Mutating a minibinder against a clostridial rubrerythrin-domain protein

The target is a rubrerythrin diiron-binding domain-containing protein from Clostridia.

Target sequence: MYSRPFHKFGEGCIKYSDRRYFILDIKELKTKSERVYPEIVINAPNPAEAAVLQSDYAGKGSETTAIMTYIYQNYITRLYNEDVAEVLERIAITEMHHHDILGTTIARLGGNPVIGADNCWWTGANVNYAVNLKEMLLDNIKAEQAAIQNYRRTIAKLTNQSIIETVECIIADEEVHIATFAVLLKYLEFWK

Starting binder: MSELAKALKALADVFKDDPEESDILMEILEDLAEEIDDDNDAGKEIIKGIKEVIKELKKMKKK

This is the structural model for those sequences.
């Protein structure tokens, strides 16, 4: 990473870069919403609702894919931009929280939270292996938008109100991710 | 207001007194609106939230 940490001002030394990046303490970007997740209340098994959640949990466009994609992106990105890599890792951790909620809820409803959905095992081929950081971030926005649309379809199939409210909290986190990716995209124009 | 809009507005509120930083935030919002696929309900709601924040930023600059 290239920067100019010092400037001379008159005869003195100045610790200030001449290229200010304003809002760009990107390590402070949010990776989850402020919504509080409700307690999930399940009074009886409901395998049909477990099945509805399975694709969001471990399908192709699932939380499993999001976790592994953002983890992969962290590994590649940390070689040259540790700040962006840290944000990607924090987003992956939020997706792990979604995964935990979905997996435990599937089990409580009487399903089996195997890593697969829609008659297919999950595979590493589901990960987006783009190596260009701008391409990664653009693809991430599209993936988050698609995930939000899938969660809206999921809500329409659910009857358990506490699970519906939980999925709404997940959607709120994904919206924050889109905002954070958009800021990262603009940040790239100022980096290097 | 969506969580997307809240996140972007919080950034705008921090830097509203610097015209150059406010212009960069406006560029972020406009660029994001161009990237969102509006063929589905999720995309339409995202774009609506972005436009609401743009309106608020423009009002703040006129005050």
């Amino acid at each position: 990473m290239y920067s100019r940490p010092f400037h001379k001002f008159g005869e003195g030394c100045i610790k200030y870069s001449d290229r200010r990046y304003f809002i760009l303490d990107i390590k402070e970007l949010k990776t989850k919403s402020e919504r509080v997740y409700p307690e999930i209340v399940i009074n009886a098994p409901n395998p049909a609702e477990a099945a509805v959640l399975q694709s969001d949990y471990a399908g192709k466009g699932s939380e499993t894919t999001a976790i592994m994609t953002y983890i992969y992106q962290n590994y590649i990105t940390r070689l040259y931009n540790e700040d962006v890599a840290e944000v990607l890792e924090r987003i992956a951790i939020t997706e792990m929280h979604h995964h935990d909620i979905l997996g435990t809820t599937i089990a409580r409803l009487g399903g089996n939270p195997v890593i697969g959905a829609d008659n297919c095992w999950w595979t590493g081929a589901n990960v987006n292996y783009a190596v260009n950081l701008k391409e990664m971030l653009l693809d991430n926005i599209k993936a988050e938008q698609a995930a939000i649309q899938n969660y809206r379809r999921t809500i329409a199939k659910l009857t358990n109100q506490s699970i519906i409210e939980t999925v709404e909290c997940i959607i709120a986190d994904e919206e924050v991710h889109i905002a954070t990716f958009a800021v990262l995209l603009k940040y790239l124009e100022f980096w290097k | 207001m969506s969580e997307l809009a809240k996140a972007l507005k919080a950034l705008a509120d921090v830097f509203k007194d610097d015209p150059e930083e406010s212009d960069i935030l406006m560029e972020i919002l406009e660029d994001l609106a161009e990237e969102i696929d509006d063929d589905n309900d999720a995309g339409k709601e995202i774009i609506k939230g972005i436009k609401e924040v743009i309106k608020e930023l423009k009002k703040m600059k006129k005050k």

All structures and binding outcomes here are computed predictions; none comes from an experiment.

Round 1. With aspartate in place of Asn40, Glu45 and Lys48, the binder is predicted to bind far worse than the starting design, our first reference. Loop residue Asn40 originally rests against target Gln149, while in helix 3, Glu45 grazes target Arg152 and Lys48 has no lasting partner. The variant cannot be placed reliably, so contacts offer no explanation, and it is dropped.

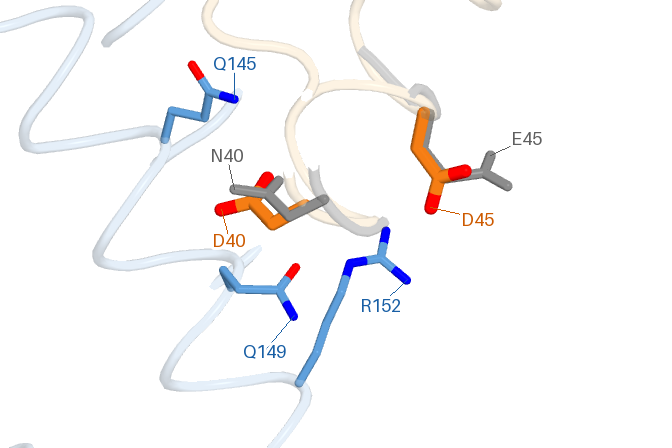
Aspartates 40 and 45, laid onto the earlier pose near target Gln145, Gln149 and Arg152, with old side chains gray, new ones orange and target residues blue. In every panel, a dashed line is a polar contact in that particular model; some don't hold up in repeat predictions, and the text doesn't count them.

Round 2. In simulations, the variant with glutamate in place of Asp31, histidine in place of Glu35 and aspartate in place of Asn40 is predicted to bind more favorably than the reference. Asp40 keeps the contact with target Gln149 and adds a hydrogen bond to target Gln145, plausibly because carboxylate is a strong acceptor. In helix 2, His35 still lies against target Leu138, and position 31 loses its salt bridge to target Lys186. No mutation can be credited alone; all three enter the reference.

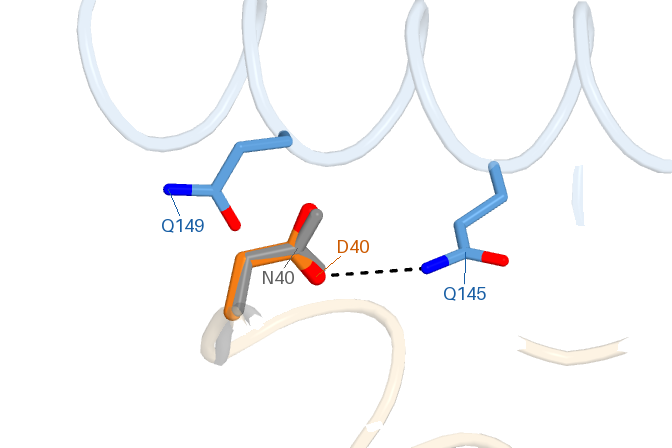
Aspartate in place of Asn40, beside target Gln145 and Gln149.

Round 3. Lysine in place of Glu3, asparagine in place of Ala7 and alanine in place of Gly43 are predicted to destabilize the complex greatly. No dependable pose emerges. Glu3, in helix 1, sits against target Arg35 and Ala172 in the reference, so lysine may bring charge repulsion. Ala7 and Gly43 only skim target Ala179 and Gln145, respectively. The reference stands.

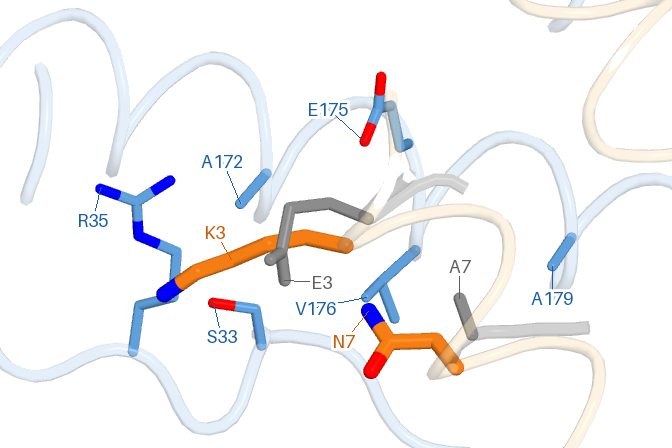
Lysine 3 and asparagine 7, laid onto the earlier pose near target Arg35, Ala172 and Ala179.

Round 4. The binder bearing tyrosine in place of Ala7, aspartate in place of Ile28 and valine in place of Ala42 falls far below the reference in predicted binding. The pose shifts. Tyr7 reaches target Lys30, Val176, Ala179 and Thr180, while Val42 touches more of the target but loses the backbone hydrogen bond to its Gln149. Asp28 forms a salt bridge with target Lys186, yet gives up isoleucine's packing on target Ala182 and Val183 and approaches target Glu189. Putting charge on this nonpolar patch is a likely cost. The set is discarded.

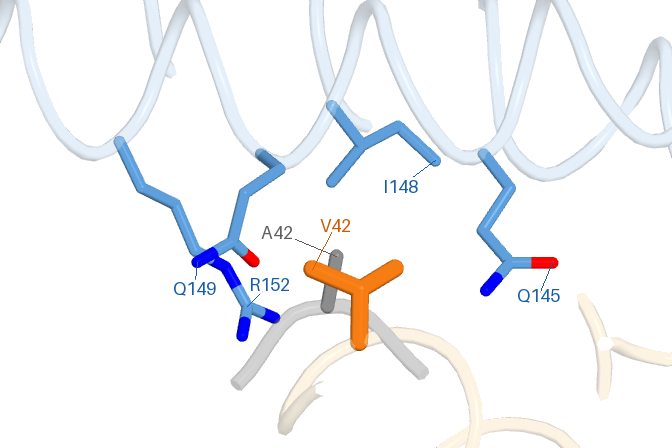
Valine in place of Ala42, beside target Gln145, Ile148, Gln149 and Arg152.

Round 5. If glutamine goes in place of Asp18, methionine in place of Glu27 and aspartate in place of Gly43, binding is expected to be much worse. The pose is uncertain. Asp18 has no regular partner to lose, but methionine cannot make Glu27's salt bridge to target Lys186. This is also another setback involving Gly43, where room may be scarce. Nothing is kept.

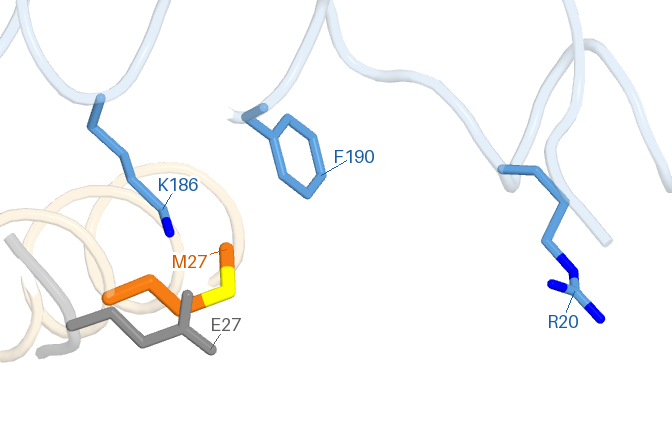
Methionine in place of Glu27, near target Arg20, Lys186 and Phe190.

Round 6. The variant with phenylalanine in place of Leu4, leucine in place of Asp17 and asparagine in place of Ile46 is computed to bind far less favorably than the reference, with no trustworthy pose. In the reference, Leu4 meets target Glu175, Ile46 meets target Gln145, and Asp17 has no stable contact. Extra bulk at 4 or lost hydrophobicity at 46 could be responsible. The reference stays.

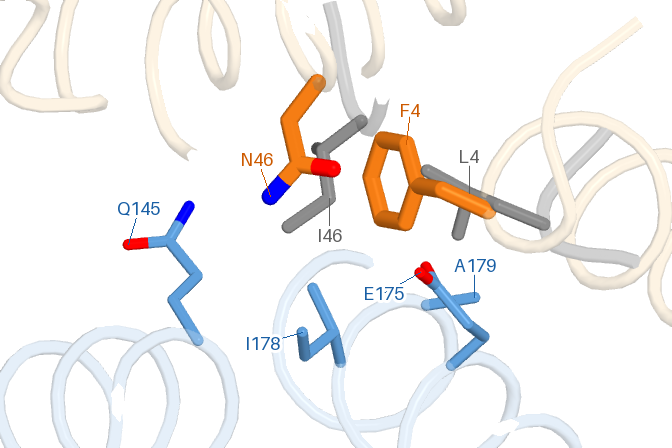
Phenylalanine 4 and asparagine 46, with target Gln145, Glu175, Ile178 and Ala179.

Round 7. Serine in place of Asp18, leucine in place of Ile24 and glutamate in place of Asp40 destabilize the modelled complex. Position 18 remains unengaged, and Leu24 adds target Phe22 and Ile23 to its neighbors. Glu40 trades the hydrogen bond to target Gln145 for a salt bridge with target Arg153, so the shorter acid may suit this loop better. Despite the added contacts, the variant is set aside.

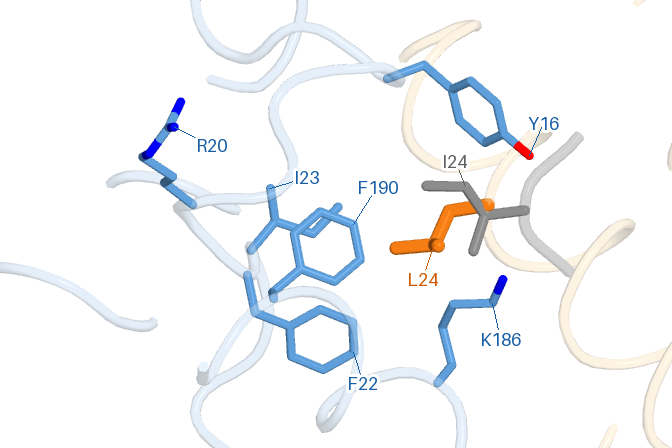
Leucine in place of Ile24, near target Phe22, Ile23, Lys186 and Phe190.

Round 8. The binder bearing serine in place of Asp18 and glycine in place of Glu21 is predicted to outperform the reference. Ser18 now settles against target Ile23, which Gly21 only brushes, and binder Glu31 gains a salt bridge to target Lys186. Removing two acids beside a hydrophobic residue may help. The result also points toward Leu24 or Glu40 as the trouble in round 7. Both mutations carry forward.

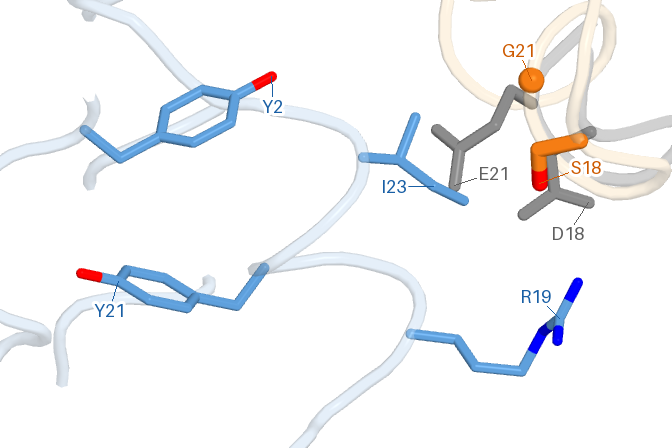
Glycine 21 and serine 18, near target Arg19, Tyr21 and Ile23.

Round 9. With phenylalanine in place of Leu8 and aspartate in place of Glu45, the binder is expected to bind better. Phe8 covers target Ala179 as leucine does, and that small side chain plausibly leaves room for a ring. Asp45 preserves the salt bridge to target Arg152 and also packs against that residue. Their shares are unresolved, and both join the reference.

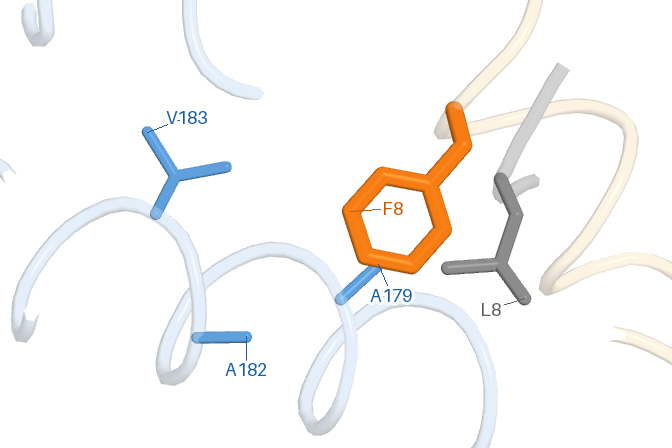
Phenylalanine in place of Leu8, near target Ala179, Ala182 and Val183.

Round 10. Simulations favor the variant with aspartate in place of Glu3 and alanine in place of both Leu4 and Lys62 over the reference. Asp3 turns a packing contact with target Arg35 into a salt bridge, though it lies near the like charge of target Glu175. Ala4 keeps its backbone hydrogen bond to that glutamate but lets go of target Ile178. Binder Ala7 gains target Glu175 and Val176, suggesting that smaller side chains let helix 1 nestle closer. Position 62 stays off the interface. All three are adopted.

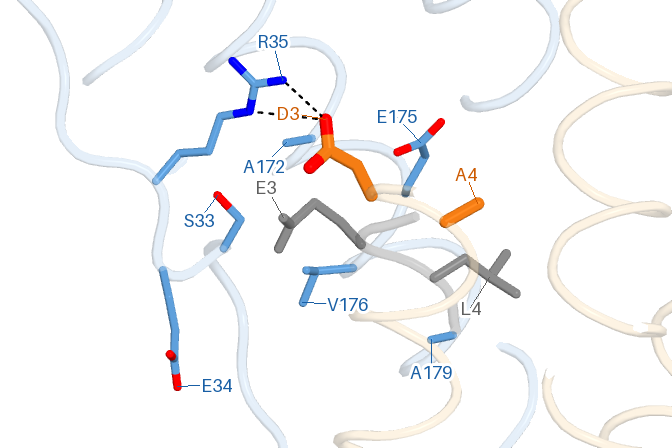
Aspartate 3 and alanine 4, near target Arg35, Ala172 and Glu175.

Round 11. Glutamine in place of Val14, isoleucine in place of Ser22 and leucine in place of Met60 leave predicted stability about unchanged. Gln14 exchanges packing on target Leu24 and Leu29 for a hydrogen bond to the backbone of target Glu28; positions 22 and 60 remain unengaged. Binder Glu31 and Leu32 gain target Trp191, while Glu31 loses its salt bridge. Gains and losses may cancel, and the reference is retained.

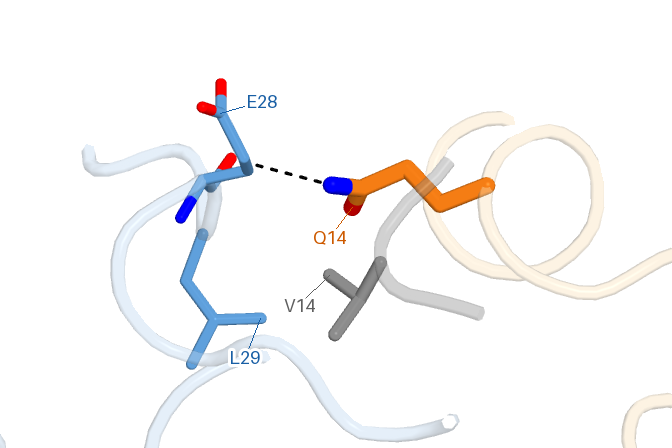
Glutamine in place of Val14 near target Glu28 and Leu29, with the old binder laid onto the new pose.

Round 12. The binder bearing lysine in place of Asp37 and threonine in place of Gly43 badly underperforms the reference in the prediction. Loop position 37 loses its backbone hydrogen bond to target Gln145, which Thr43 merely grazes. The pose moves and helix 1 sheds contacts. Alanine, aspartate and threonine at 43 have each accompanied a large loss, suggesting a need for glycine, though none is tested alone. Neither mutation is kept.

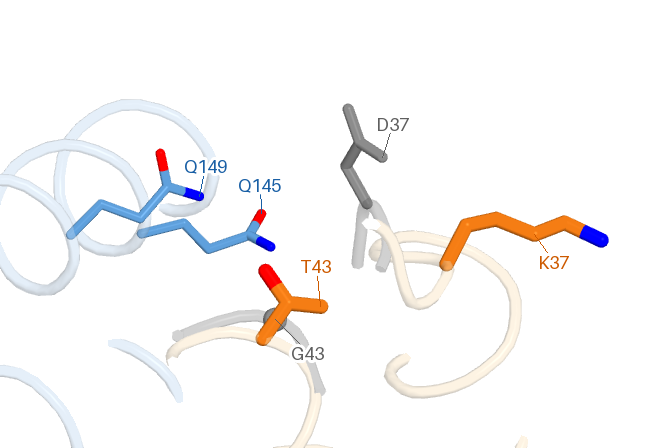
Threonine 43 and lysine 37, near target Gln145 and Gln149.

Round 13. Given glutamine in place of Val14, aspartate in place of Lys48 and glutamine in place of Glu52, the binder is predicted to bind better. Gln14 again bonds to the backbone of target Glu28, this time keeping the contact with target Leu24. Binder Glu31 and Leu32 pick up target Trp191. Positions 48 and 52 have no persistent partners, so any contribution is probably indirect, and round 11 cautions against crediting Gln14 alone. This becomes the reference, which now holds all three mutations from round 1: their effect seems to depend on context.

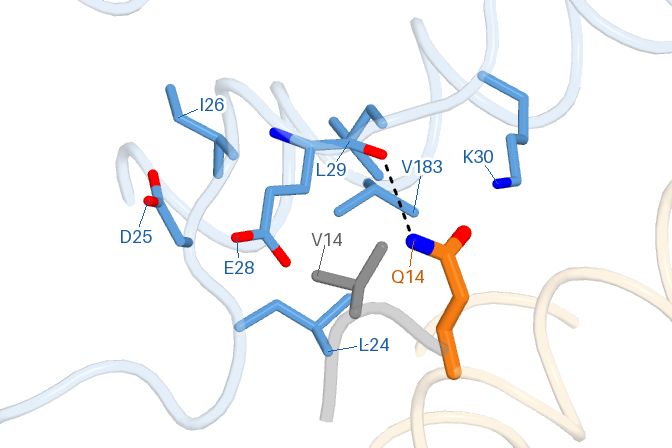
Glutamine in place of Val14, near target Leu24, Glu28 and Leu29.

Round 14. In simulations, the variant with glutamate in place of Lys9 and asparagine in place of Lys51 is predicted to bind less favorably than the reference. Neither position engages the target, before or after. Binder Gln14 nevertheless switches from target Leu24 and Glu28 to the backbone of target Asp25, and Ser18 loses target Ile23. The added negative charge may matter, but the contacts do not show how. Both lysines stay.

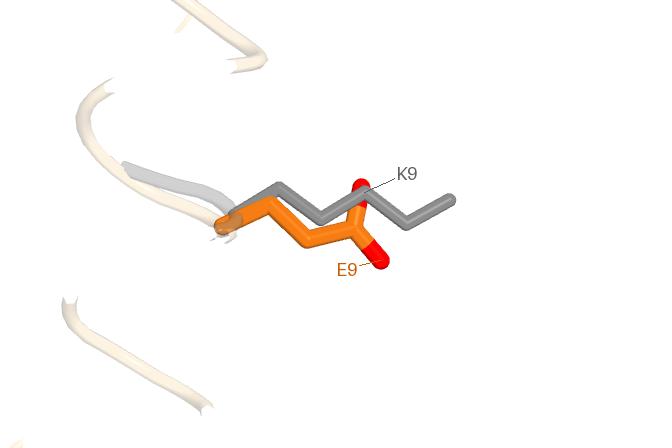
Glutamate in place of Lys9, with no target residue close enough to draw.

Round 15. Glycine in place of Lys16 and glutamine in place of Lys63 leave the modelled complex about as stable. These positions, in helix 1 and at the chain's end, make no lasting target contact, and only binder Ser18's contact with target Ile23 disappears. The reference is unchanged.

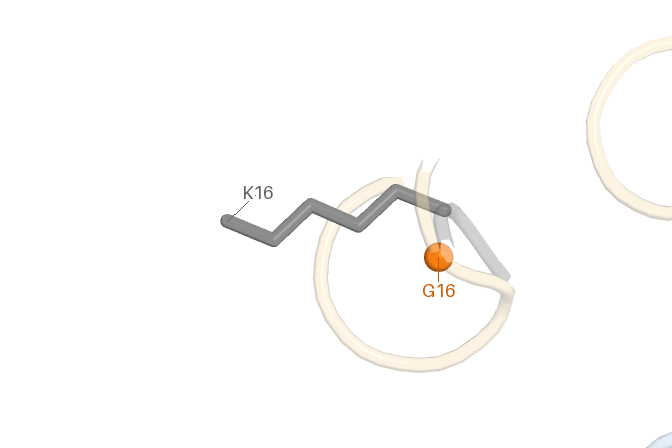
Glycine in place of Lys16, with no target residue close enough to draw.

Round 16. The binder bearing arginine in place of Glu31 and tyrosine in place of Leu32 is predicted to perform far worse, and its pose is unresolved. In the reference, both positions touch target Trp191, and Leu32 also fits among target Ile141, Ile178 and Ala182. Tyrosine may be too large or polar for that pocket, while arginine could repel target Lys186. Both are rejected.

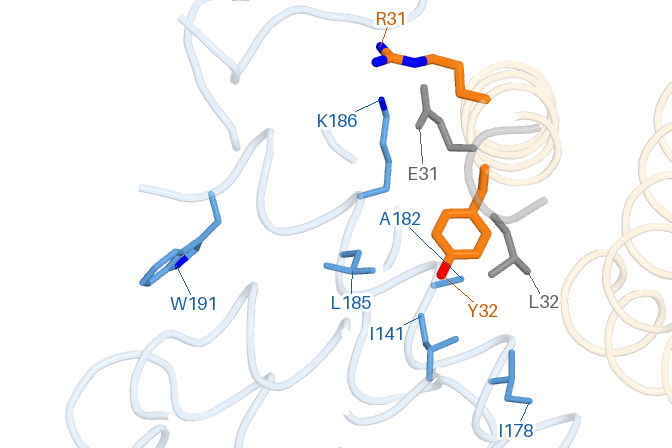
Tyrosine 32 and arginine 31, near target Ile141, Ile178, Ala182, Lys186 and Trp191.

The best design is the reference from round 13, predicted to bind far better than the start, with a confidently modelled interface.

Final binder: MSDAAKAFKALADQFKDSPEGSDILMEILEELAEHIDDDDDAGKDIIDGIKQVIKELKKMKAK

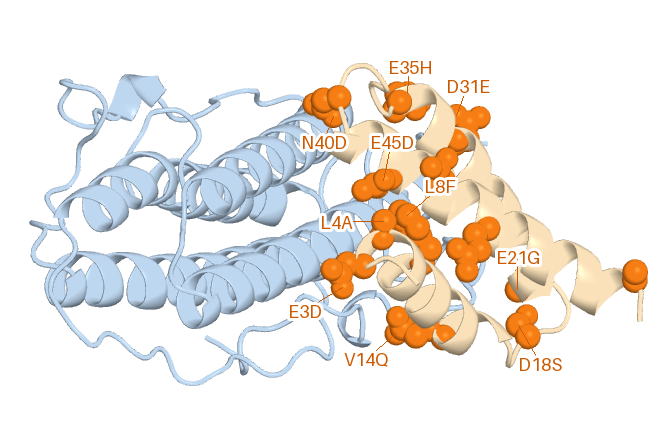
The final complex, with the target pale blue, the binder pale orange and side chains that differ from the start as orange spheres.

For this target, the predictions favor a hydrophobic center. Binder Phe8, Leu11, Phe15, Ile28 and Leu32 cover target Ala179, Ala182, Val183 and neighboring nonpolar residues, with His35 against target Leu138 and Trp191. At the edges they favor acids facing basic residues: binder Asp3, Glu27 and Asp45 pair with target Arg35, Lys186 and Arg152, respectively. Binder Asp40 and the backbone at 37, 41 and 42 hydrogen-bond to target Gln145 and Gln149, while binder Gln14 reaches the backbone of target Glu28. Small residues appear to suit binder positions 4, 7, 42 and 43.

The predictions argue against replacing Gly43, putting charge at 28, enlarging Leu32, lengthening Asp40 or placing basic residues at 3, 31 and 37. Each warning rests on mutations made in combination, so it applies most firmly to the sets tested.